# Fitting a helical minibinder to a tail assembly chaperone

How does a binder grip a surface where greasy side chains sit among acidic ones? The target, a tail assembly chaperone, presents strands and loops that mix aromatic rings, leucines and methionine with aspartates and glutamates. Covering the nonpolar groups releases water, but covering a carboxylate or a backbone amide carries a cost unless the binder supplies a polar partner.

Here, mutants of a 63-residue minibinder are compared one at a time with the current lead, the best design so far. All structures and all shifts in binding come from computation, not from measurement.

Target: MEDREFFDTLYSEWSKTTGAGERYLIVEKVEYDPDLDYMTSWDVWAISFEDEGDRTLVATFEKEADADFFAAIHGCFGDLVRRLHEALDEADRADERRDEAEGQLAEEILNSQELSHQLAALEEGLDLR

Starting binder: GPSAEEMREALEYLARKAEESGDEKIQRAVRKLLAINEENGGKDPIVTHRLAFRYRVLLRHLQ

Structure prediction before any mutation:
């Protein structure tokens, strides 16, 4: 499964990052001069669930949106991969149900053709007699 | 990361570039960064990181 291998690869790379696992990411605004846009940045911190003083700076962004998106997608990445695997599993189950239904339809078509042939043969015999 | 002295030298270079540009807002910004660097004295590496980040942003702005 090419898609599953891809998702596993992404999960593996994510799991190596500073914020993965027992940490959560927050965004902190750093504003040195409120009158000057270029004096404001956004730091992304990885904070231990068990000790909020245990924190590591992951990245700094010039745009709030970039920091917010990074923190959001990074923080939900484990759930995202899990949901992708679940979607693939459901697709496989749907394929199996479709294949079974198509097989059952094919059998019913053949049965119907057989019965039609038998009926035609019986009708001919009756006409002769 | 840069020492406090290395950061000061970088910020002083930036101040000279800001003076040459005539951009009074960037000149004010650099003065604030110099003050922050003096207060920090290289003690807090997070402050040093923020100063280095800001240095690169301002330098790019001045081209």
């Amino acid at each position: 499964m090419e898609d599953r291998e891809f998702f596993d690869t992404l999960y593996s790379e994510w799991s190596k990052t500073t914020g993965a696992g027992e940490r959560y990411l927050i965004v902190e605004k750093v504003e040195y001069d409120p009158d000057l846009d270029y004096m404001t940045s956004w730091d992304v911190w990885a904070i231990s669930f068990e000790d909020e003083g245990d924190r590591t700076l992951v990245a700094t962004f010039e745009k709030e949106a970039d920091a917010d998106f990074f923190a959001a997608i990074h923080g939900c990445f484990g759930d995202l991969v899990r949901r992708l695997h679940e979607a693939l599993d459901e697709a496989d189950r749907a394929d199996e149900r479709r294949d079974e239904a198509e097989g059952q339809l094919a059998e019913e078509i053949l049965n119907s053709q057989e019965l039609s042939h038998q009926l035609a043969a019986l009708e001919e015999g009756l006409d002769l007699r | 990361g840069p020492s406090a002295e290395e950061m000061r030298e970088a910020l002083e270079y930036l101040a000279r570039k800001a003076e040459e540009s005539g951009d009074e807002k960037i000149q004010r910004a650099v003065r604030k960064l110099l003050a922050i660097n003096e207060e920090n004295g290289g003690k807090d590496p997070i402050v040093t990181h923020r100063l280095a980040f800001r240095y690169r942003v301002l330098l790019r702005h001045l081209q």

The binder meets the target with its second and third helices. Helix 2 lies along the target loop from Tyr32 to Met39, while helix 3 touches that loop and crosses the neighboring strands.

## The loop and the edges of the site

What does Lys32Arg do on binder helix 2?

Prediction: The substitution is neutral, so the starting design remains the current lead. Lys32 rests against target Asp33 and forms a salt bridge with it. Arginine keeps the charge but instead hydrogen-bonds to the backbone of target Tyr32, while binder Arg54 stops packing against target Tyr38. The gain and losses may roughly cancel.

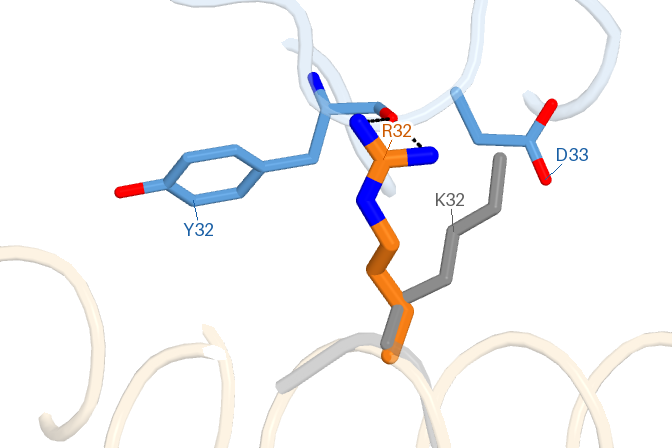
Lys32Arg, with the old side chain in gray, the new one in orange, and target Tyr32 and Asp33 in blue. Throughout, dashed lines are the polar contacts of just the one model drawn; the description keeps to bonds found in a majority of the models.

How does Val57Tyr fare on helix 3?

Prediction: This mutant ranks lower. Val57 sits against target Glu62, and with tyrosine there the binder cannot be placed reliably. The ring may be too bulky for the spot.

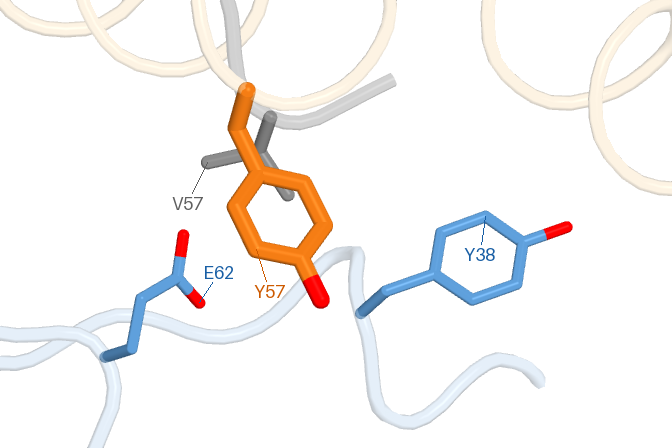
Val57Tyr beside target Tyr38 and Glu62.

What follows from combining Lys25Leu, Ile26Leu and His49Leu?

Prediction: The trio is expected to reduce affinity. In the current lead, Lys25 and Ile26 on helix 2 touch target Leu36 and Tyr38, respectively. His49 on helix 3 leans on target Leu57 and hydrogen-bonds to target Thr60. A leucine side chain cannot make that bond, but the mutant's geometry is uncertain and no single substitution can be blamed.

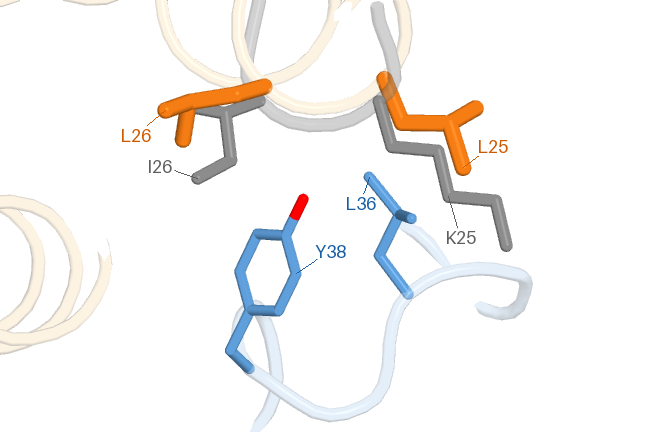
Lys25Leu and Ile26Leu near target Leu36 and Tyr38.

## Helix 3 across the strands

What is the effect of Ile46Met, early in helix 3?

Prediction: It is computed to be unfavorable. Ile46 nestles against target Trp45 and Leu57, whereas the mutant has no dependable arrangement. Methionine is also nonpolar, but longer and more flexible, which suggests that shape matters here.

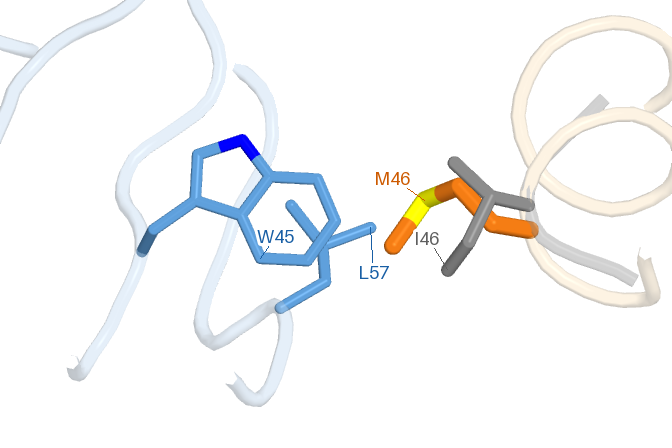
Ile46Met with target Trp45 and Leu57.

How does helix 3 respond to His49Met, Arg50Leu and Arg54Thr together?

Prediction: The mutant is predicted to bind worse. Binder Arg50 forms salt bridges with target Glu28 and Asp43, and binder Arg54 hydrogen-bonds to the target at Ser41 and the Tyr38 backbone. The substitutions remove both charges, along with the histidine that bonds to target Thr60. Leaving those polar groups unpartnered is a plausible cost, though the new contacts are unresolved.

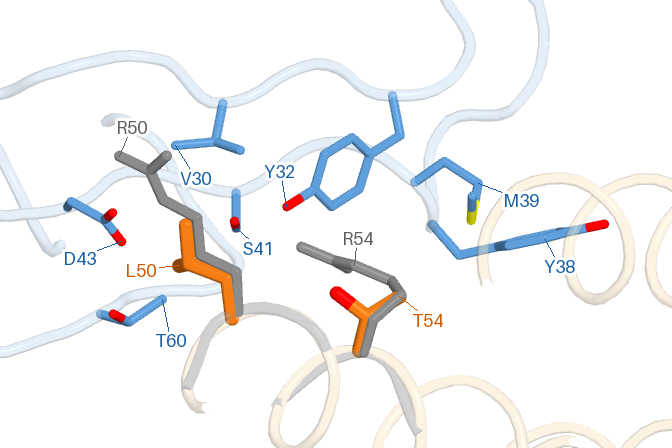
Arg50Leu and Arg54Thr, laid onto the earlier design's pose, near target Tyr32, Tyr38, Ser41 and Asp43.

What happens with Ile46Val?

Prediction: The mutant ranks far higher and becomes the current lead. Valine, one carbon smaller, keeps the contact with target Trp45 but no longer reaches target Leu57. Elsewhere, binder Leu58 gains target Met39, and binder Arg50 loses target Tyr32. A compact, branched side chain may let the helix settle differently, but the contacts alone do not explain so large a gain.

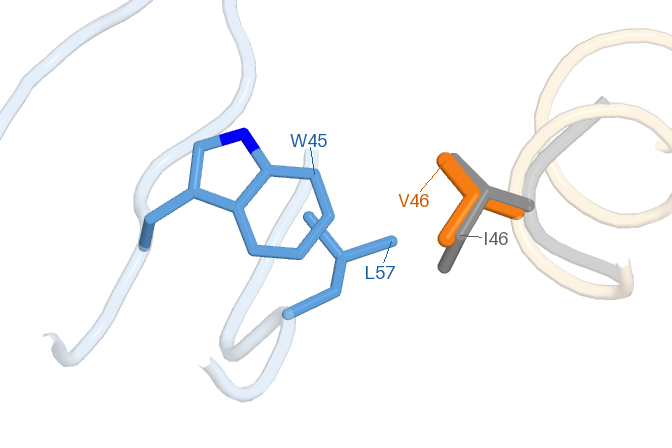
Ile46Val with target Trp45 and Leu57.

## Where loop and strands meet

What comes of Lys17Leu, Arg50His and Arg54Tyr in one mutant?

Prediction: It ranks about the same and is not carried forward. Position 17, on helix 1, has no lasting target contact before or after. His50 trades arginine's salt bridges for hydrogen bonds to target Tyr32 and Asp43. Tyr54 lies against target Tyr32, Met39 and Ser41, hydrogen-bonding to the latter two. Other contacts shift too, including the loss of binder Lys32's salt bridge to target Asp33, so opposing effects may be hidden.

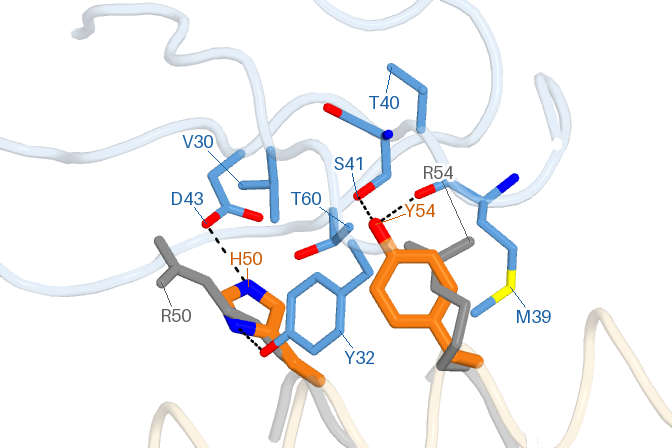
Arg54Tyr and Arg50His among target Tyr32, Met39, Ser41 and Asp43.

How does Lys25Gly play out on helix 2?

Prediction: Affinity is expected to stay about level, and the current lead keeps its lysine. Lys25 rests on target Leu36, while glycine only grazes that residue and target Tyr38. Binder Arg28 picks up the Leu36 contact, and binder Ile26 gains a backbone hydrogen bond with Tyr38, so the neighbors may compensate.

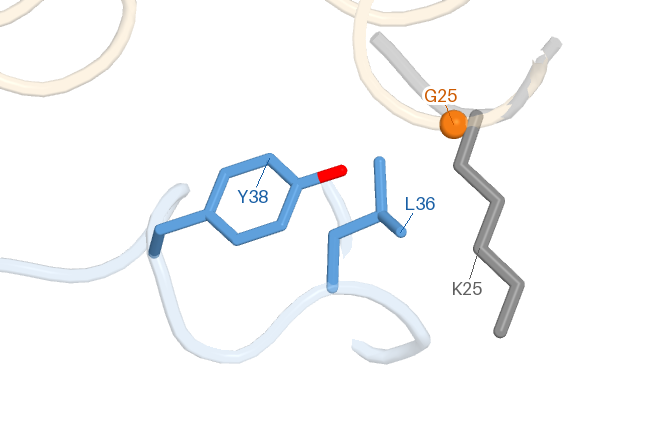
Lys25Gly near target Leu36 and Tyr38.

What do Leu14Ala, Arg54Tyr and His61Leu do together?

Prediction: The mutant is predicted to bind better, and all three substitutions enter the current lead. Position 14, on helix 1, makes no persistent target contact in either form. Arg54 lay along target Tyr38 and Met39, whereas Tyr54 spreads over target Val30, Tyr32, Met39, Thr40 and Ser41, hydrogen-bonding to the backbone and to Ser41. A ring tipped with a hydroxyl seems suited to this partly polar patch. Leu61 touches target Tyr38, as histidine did. This mutant alone cannot apportion the credit.

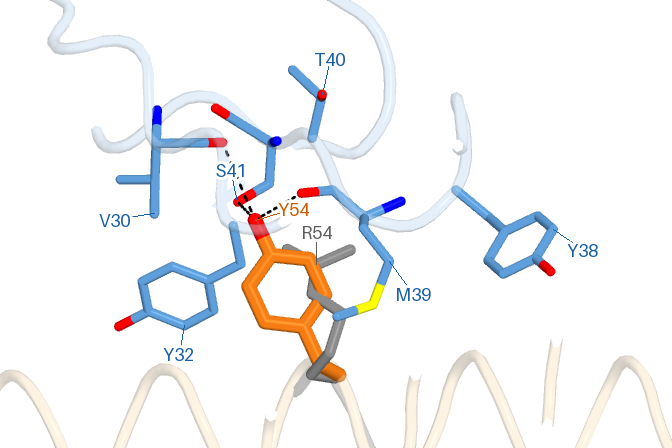
Arg54Tyr with target Val30, Tyr32, Tyr38, Met39, Thr40 and Ser41.

## Around target Trp45 and Asp43

Where does Val46Lys leave the design?

Prediction: It is strongly deleterious. Val46 sits against target Trp45, and the lysine mutant finds no well-defined placement. A long, charged side chain is probably a poor substitute for that small nonpolar contact. Together with the methionine and isoleucine results, this points to a preference for compactness.

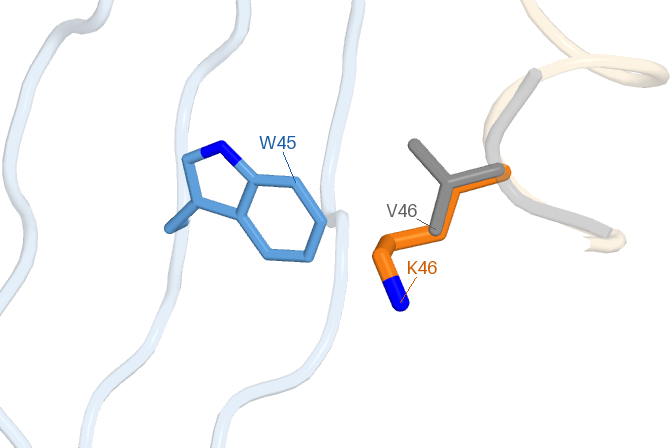
Val46Lys beside target Trp45.

How does Arg50Gly compare, one helical turn along?

Prediction: It ranks far lower. Arg50 pairs with target Glu28 and Asp43 and covers target Val30 and Tyr32. Glycine has no side chain for either job and also tends to destabilize helices. Either effect could contribute, as the modelled complex is too uncertain to tell.

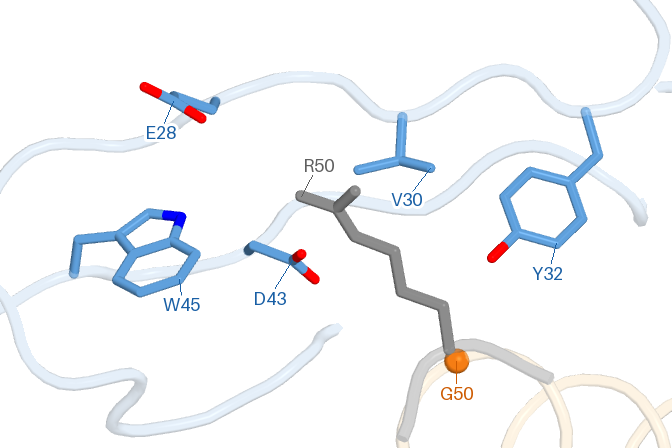
Arg50Gly with target Glu28, Val30, Tyr32 and Asp43.

And what about Arg50His?

Prediction: This substitution is expected to enhance affinity, and it joins the current lead. Histidine gives up the salt bridges but stays against target Val30 and Tyr32, and hydrogen-bonds to target Tyr32 and Asp43. Binder Tyr54 loses touch with target Thr40. A compact polar ring apparently serves better than a flexible cation, even beside acids. The same substitution was part of a neutral trio earlier, so its companions may matter.

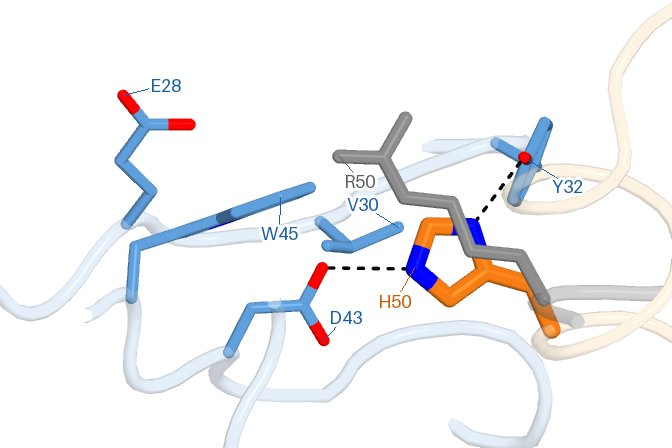
Arg50His with target Glu28, Val30, Tyr32 and Asp43.

## Around target Phe61 and Tyr38

What does Phe53His change in the middle of helix 3?

Prediction: The swap is computed to be unfavorable. Phe53 spans target Ser41, Thr60, Phe61 and Glu62, and histidine retains only Ser41 and Thr60. The smaller, more polar ring seems to cover this patch less well, despite new contacts from binder His49 to target Thr60 and from binder Leu58 to target Met39.

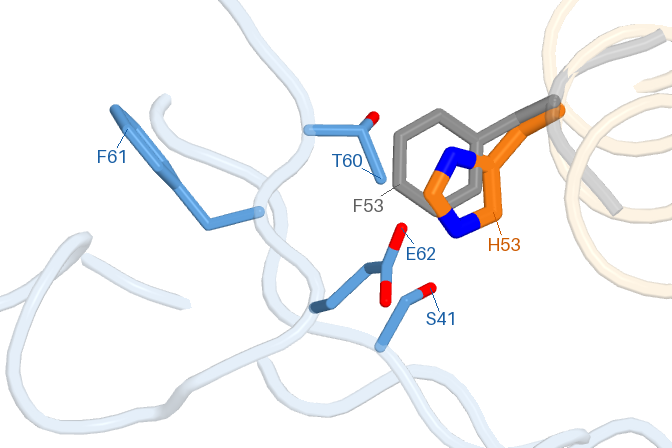
Phe53His against target Ser41, Thr60, Phe61 and Glu62.

How does Leu61His, which restores the starting residue near the binder's C terminus, fare?

Prediction: The mutant is predicted to bind far worse. Both residues touch target Tyr38. Binder Ile26 loses its contact with that ring while binder Val57 gains one, so the contacts hardly account for the size of the drop. Leucine may simply be the better nonpolar partner. This reversal suggests that His61Leu contributed to the earlier three-way gain.

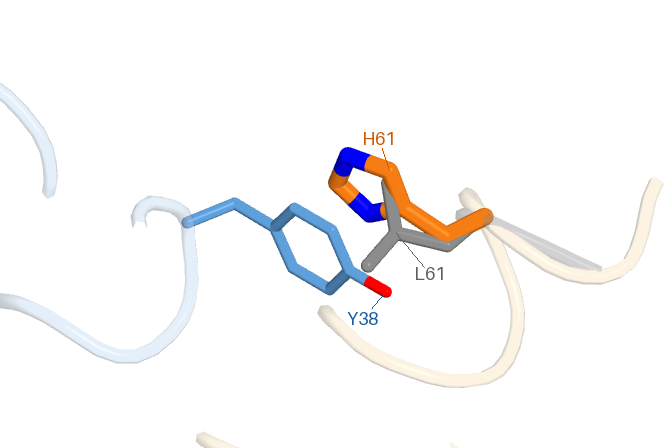
Leu61His beside target Tyr38, with the old binder laid onto the new pose.

## The patch around target Tyr32 and Met39

What is the combined effect of His49Asn, His50Met and Tyr54Met?

Prediction: The mutant ranks far lower. In the current lead, these helix 3 rings combine packing with hydrogen bonds: His49 to target Thr60, His50 to target Tyr32 and Asp43, and Tyr54 to target Met39 and Ser41. No trustworthy structure emerges for the mutant. Methionines are unlikely to sustain that network, although the individual effects cannot be separated.

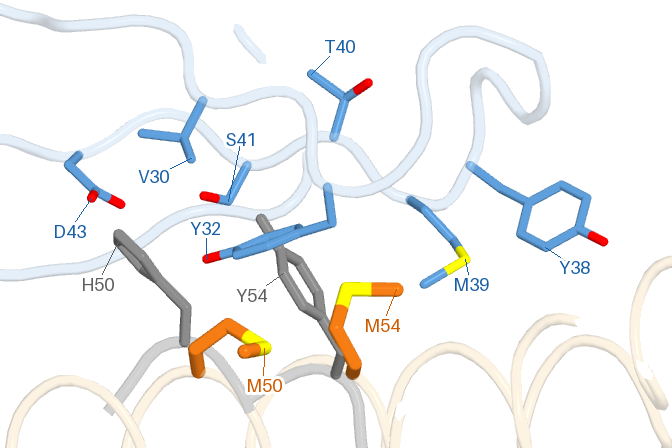
Tyr54Met and His50Met among target Tyr32, Met39, Ser41 and Asp43.

What does Tyr54Ala do on its own?

Prediction: It is expected to reduce affinity sharply. Alanine lacks both the ring that lies against target Tyr32, Met39 and Ser41 and the hydroxyl available for hydrogen bonding, and the binder's placement becomes uncertain. Tyr54 therefore looks like an anchor, though this comparison does not distinguish ring from hydroxyl.

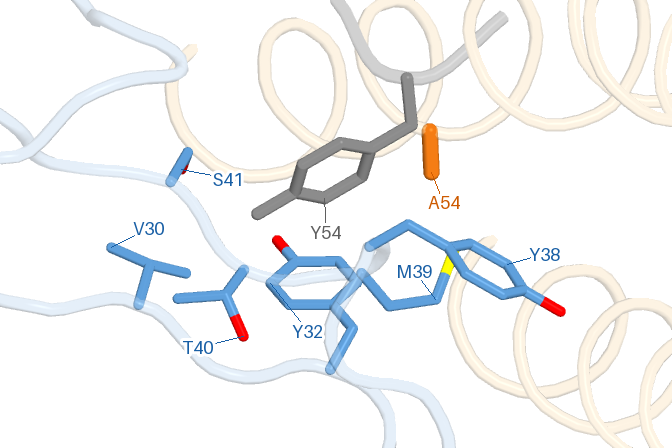
Tyr54Ala with target Tyr32, Met39 and Ser41.

How does helix 2 respond to Lys32Ile?

Prediction: The substitution is deleterious and is left behind. Lys32 touches target Asp33 and Met39 and forms a salt bridge with the aspartate. Isoleucine still meets Asp33 but loses both the charge pairing and the Met39 contact. Since arginine was tolerated earlier, a long, positive side chain seems to suit this acidic loop.

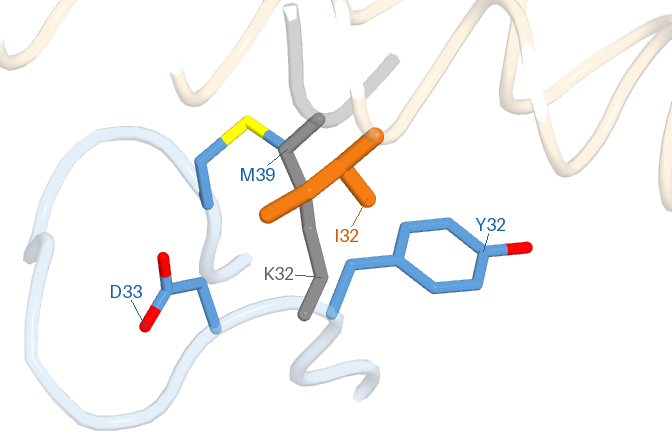
Lys32Ile near target Tyr32, Asp33 and Met39.

## The interface as a whole

The best design overall is the lead produced by Arg50His. It carries Leu14Ala, Ile46Val, Arg50His, Arg54Tyr and His61Leu, ranks far higher than the start, and has a confidently modelled interface.

Final binder: GPSAEEMREALEYAARKAEESGDEKIQRAVRKLLAINEENGGKDPVVTHHLAFYYRVLLRLLQ

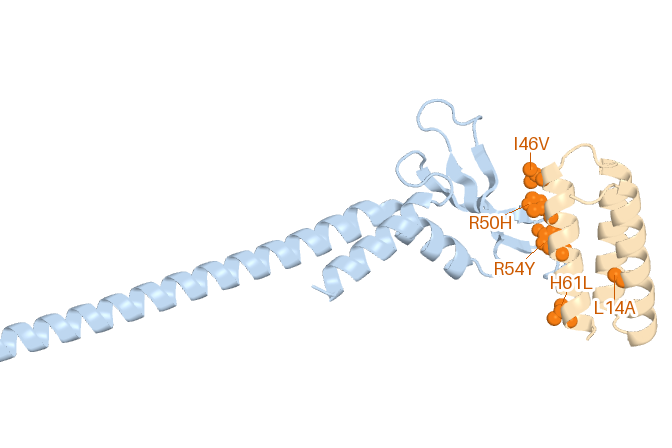
The final complex, with the target in pale blue, the binder in pale orange, and side chains that differ from the start as orange spheres.

The predictions favor an interface carried by helix 3, with rings in the middle and nonpolar side chains at either end. Binder position 46 does best with a small, branched valine against target Trp45, and position 61 with leucine against target Tyr38. Between them, His50 and Tyr54 pair packing with hydrogen bonds around target Tyr32, Ser41 and Asp43, while Phe53 reaches across to target Phe61 and Glu62.

At the margins, the predictions favor a positive residue at binder position 32, near target Asp33, and valine over tyrosine at 57. Position 25 tolerates glycine. Binder His49 bonds to target Thr60 and binder Arg60 pairs with target Glu62, but their individual worth is untested, as is that of Ala14.

The computed results argue against long side chains at binder position 46, histidine at 53 or 61, isoleucine at 32, and cutting 50 or 54 down to a stub. Acidic as this target is, the center of its site appears to favor well-fitted, hydrogen-bonding rings over positive charge.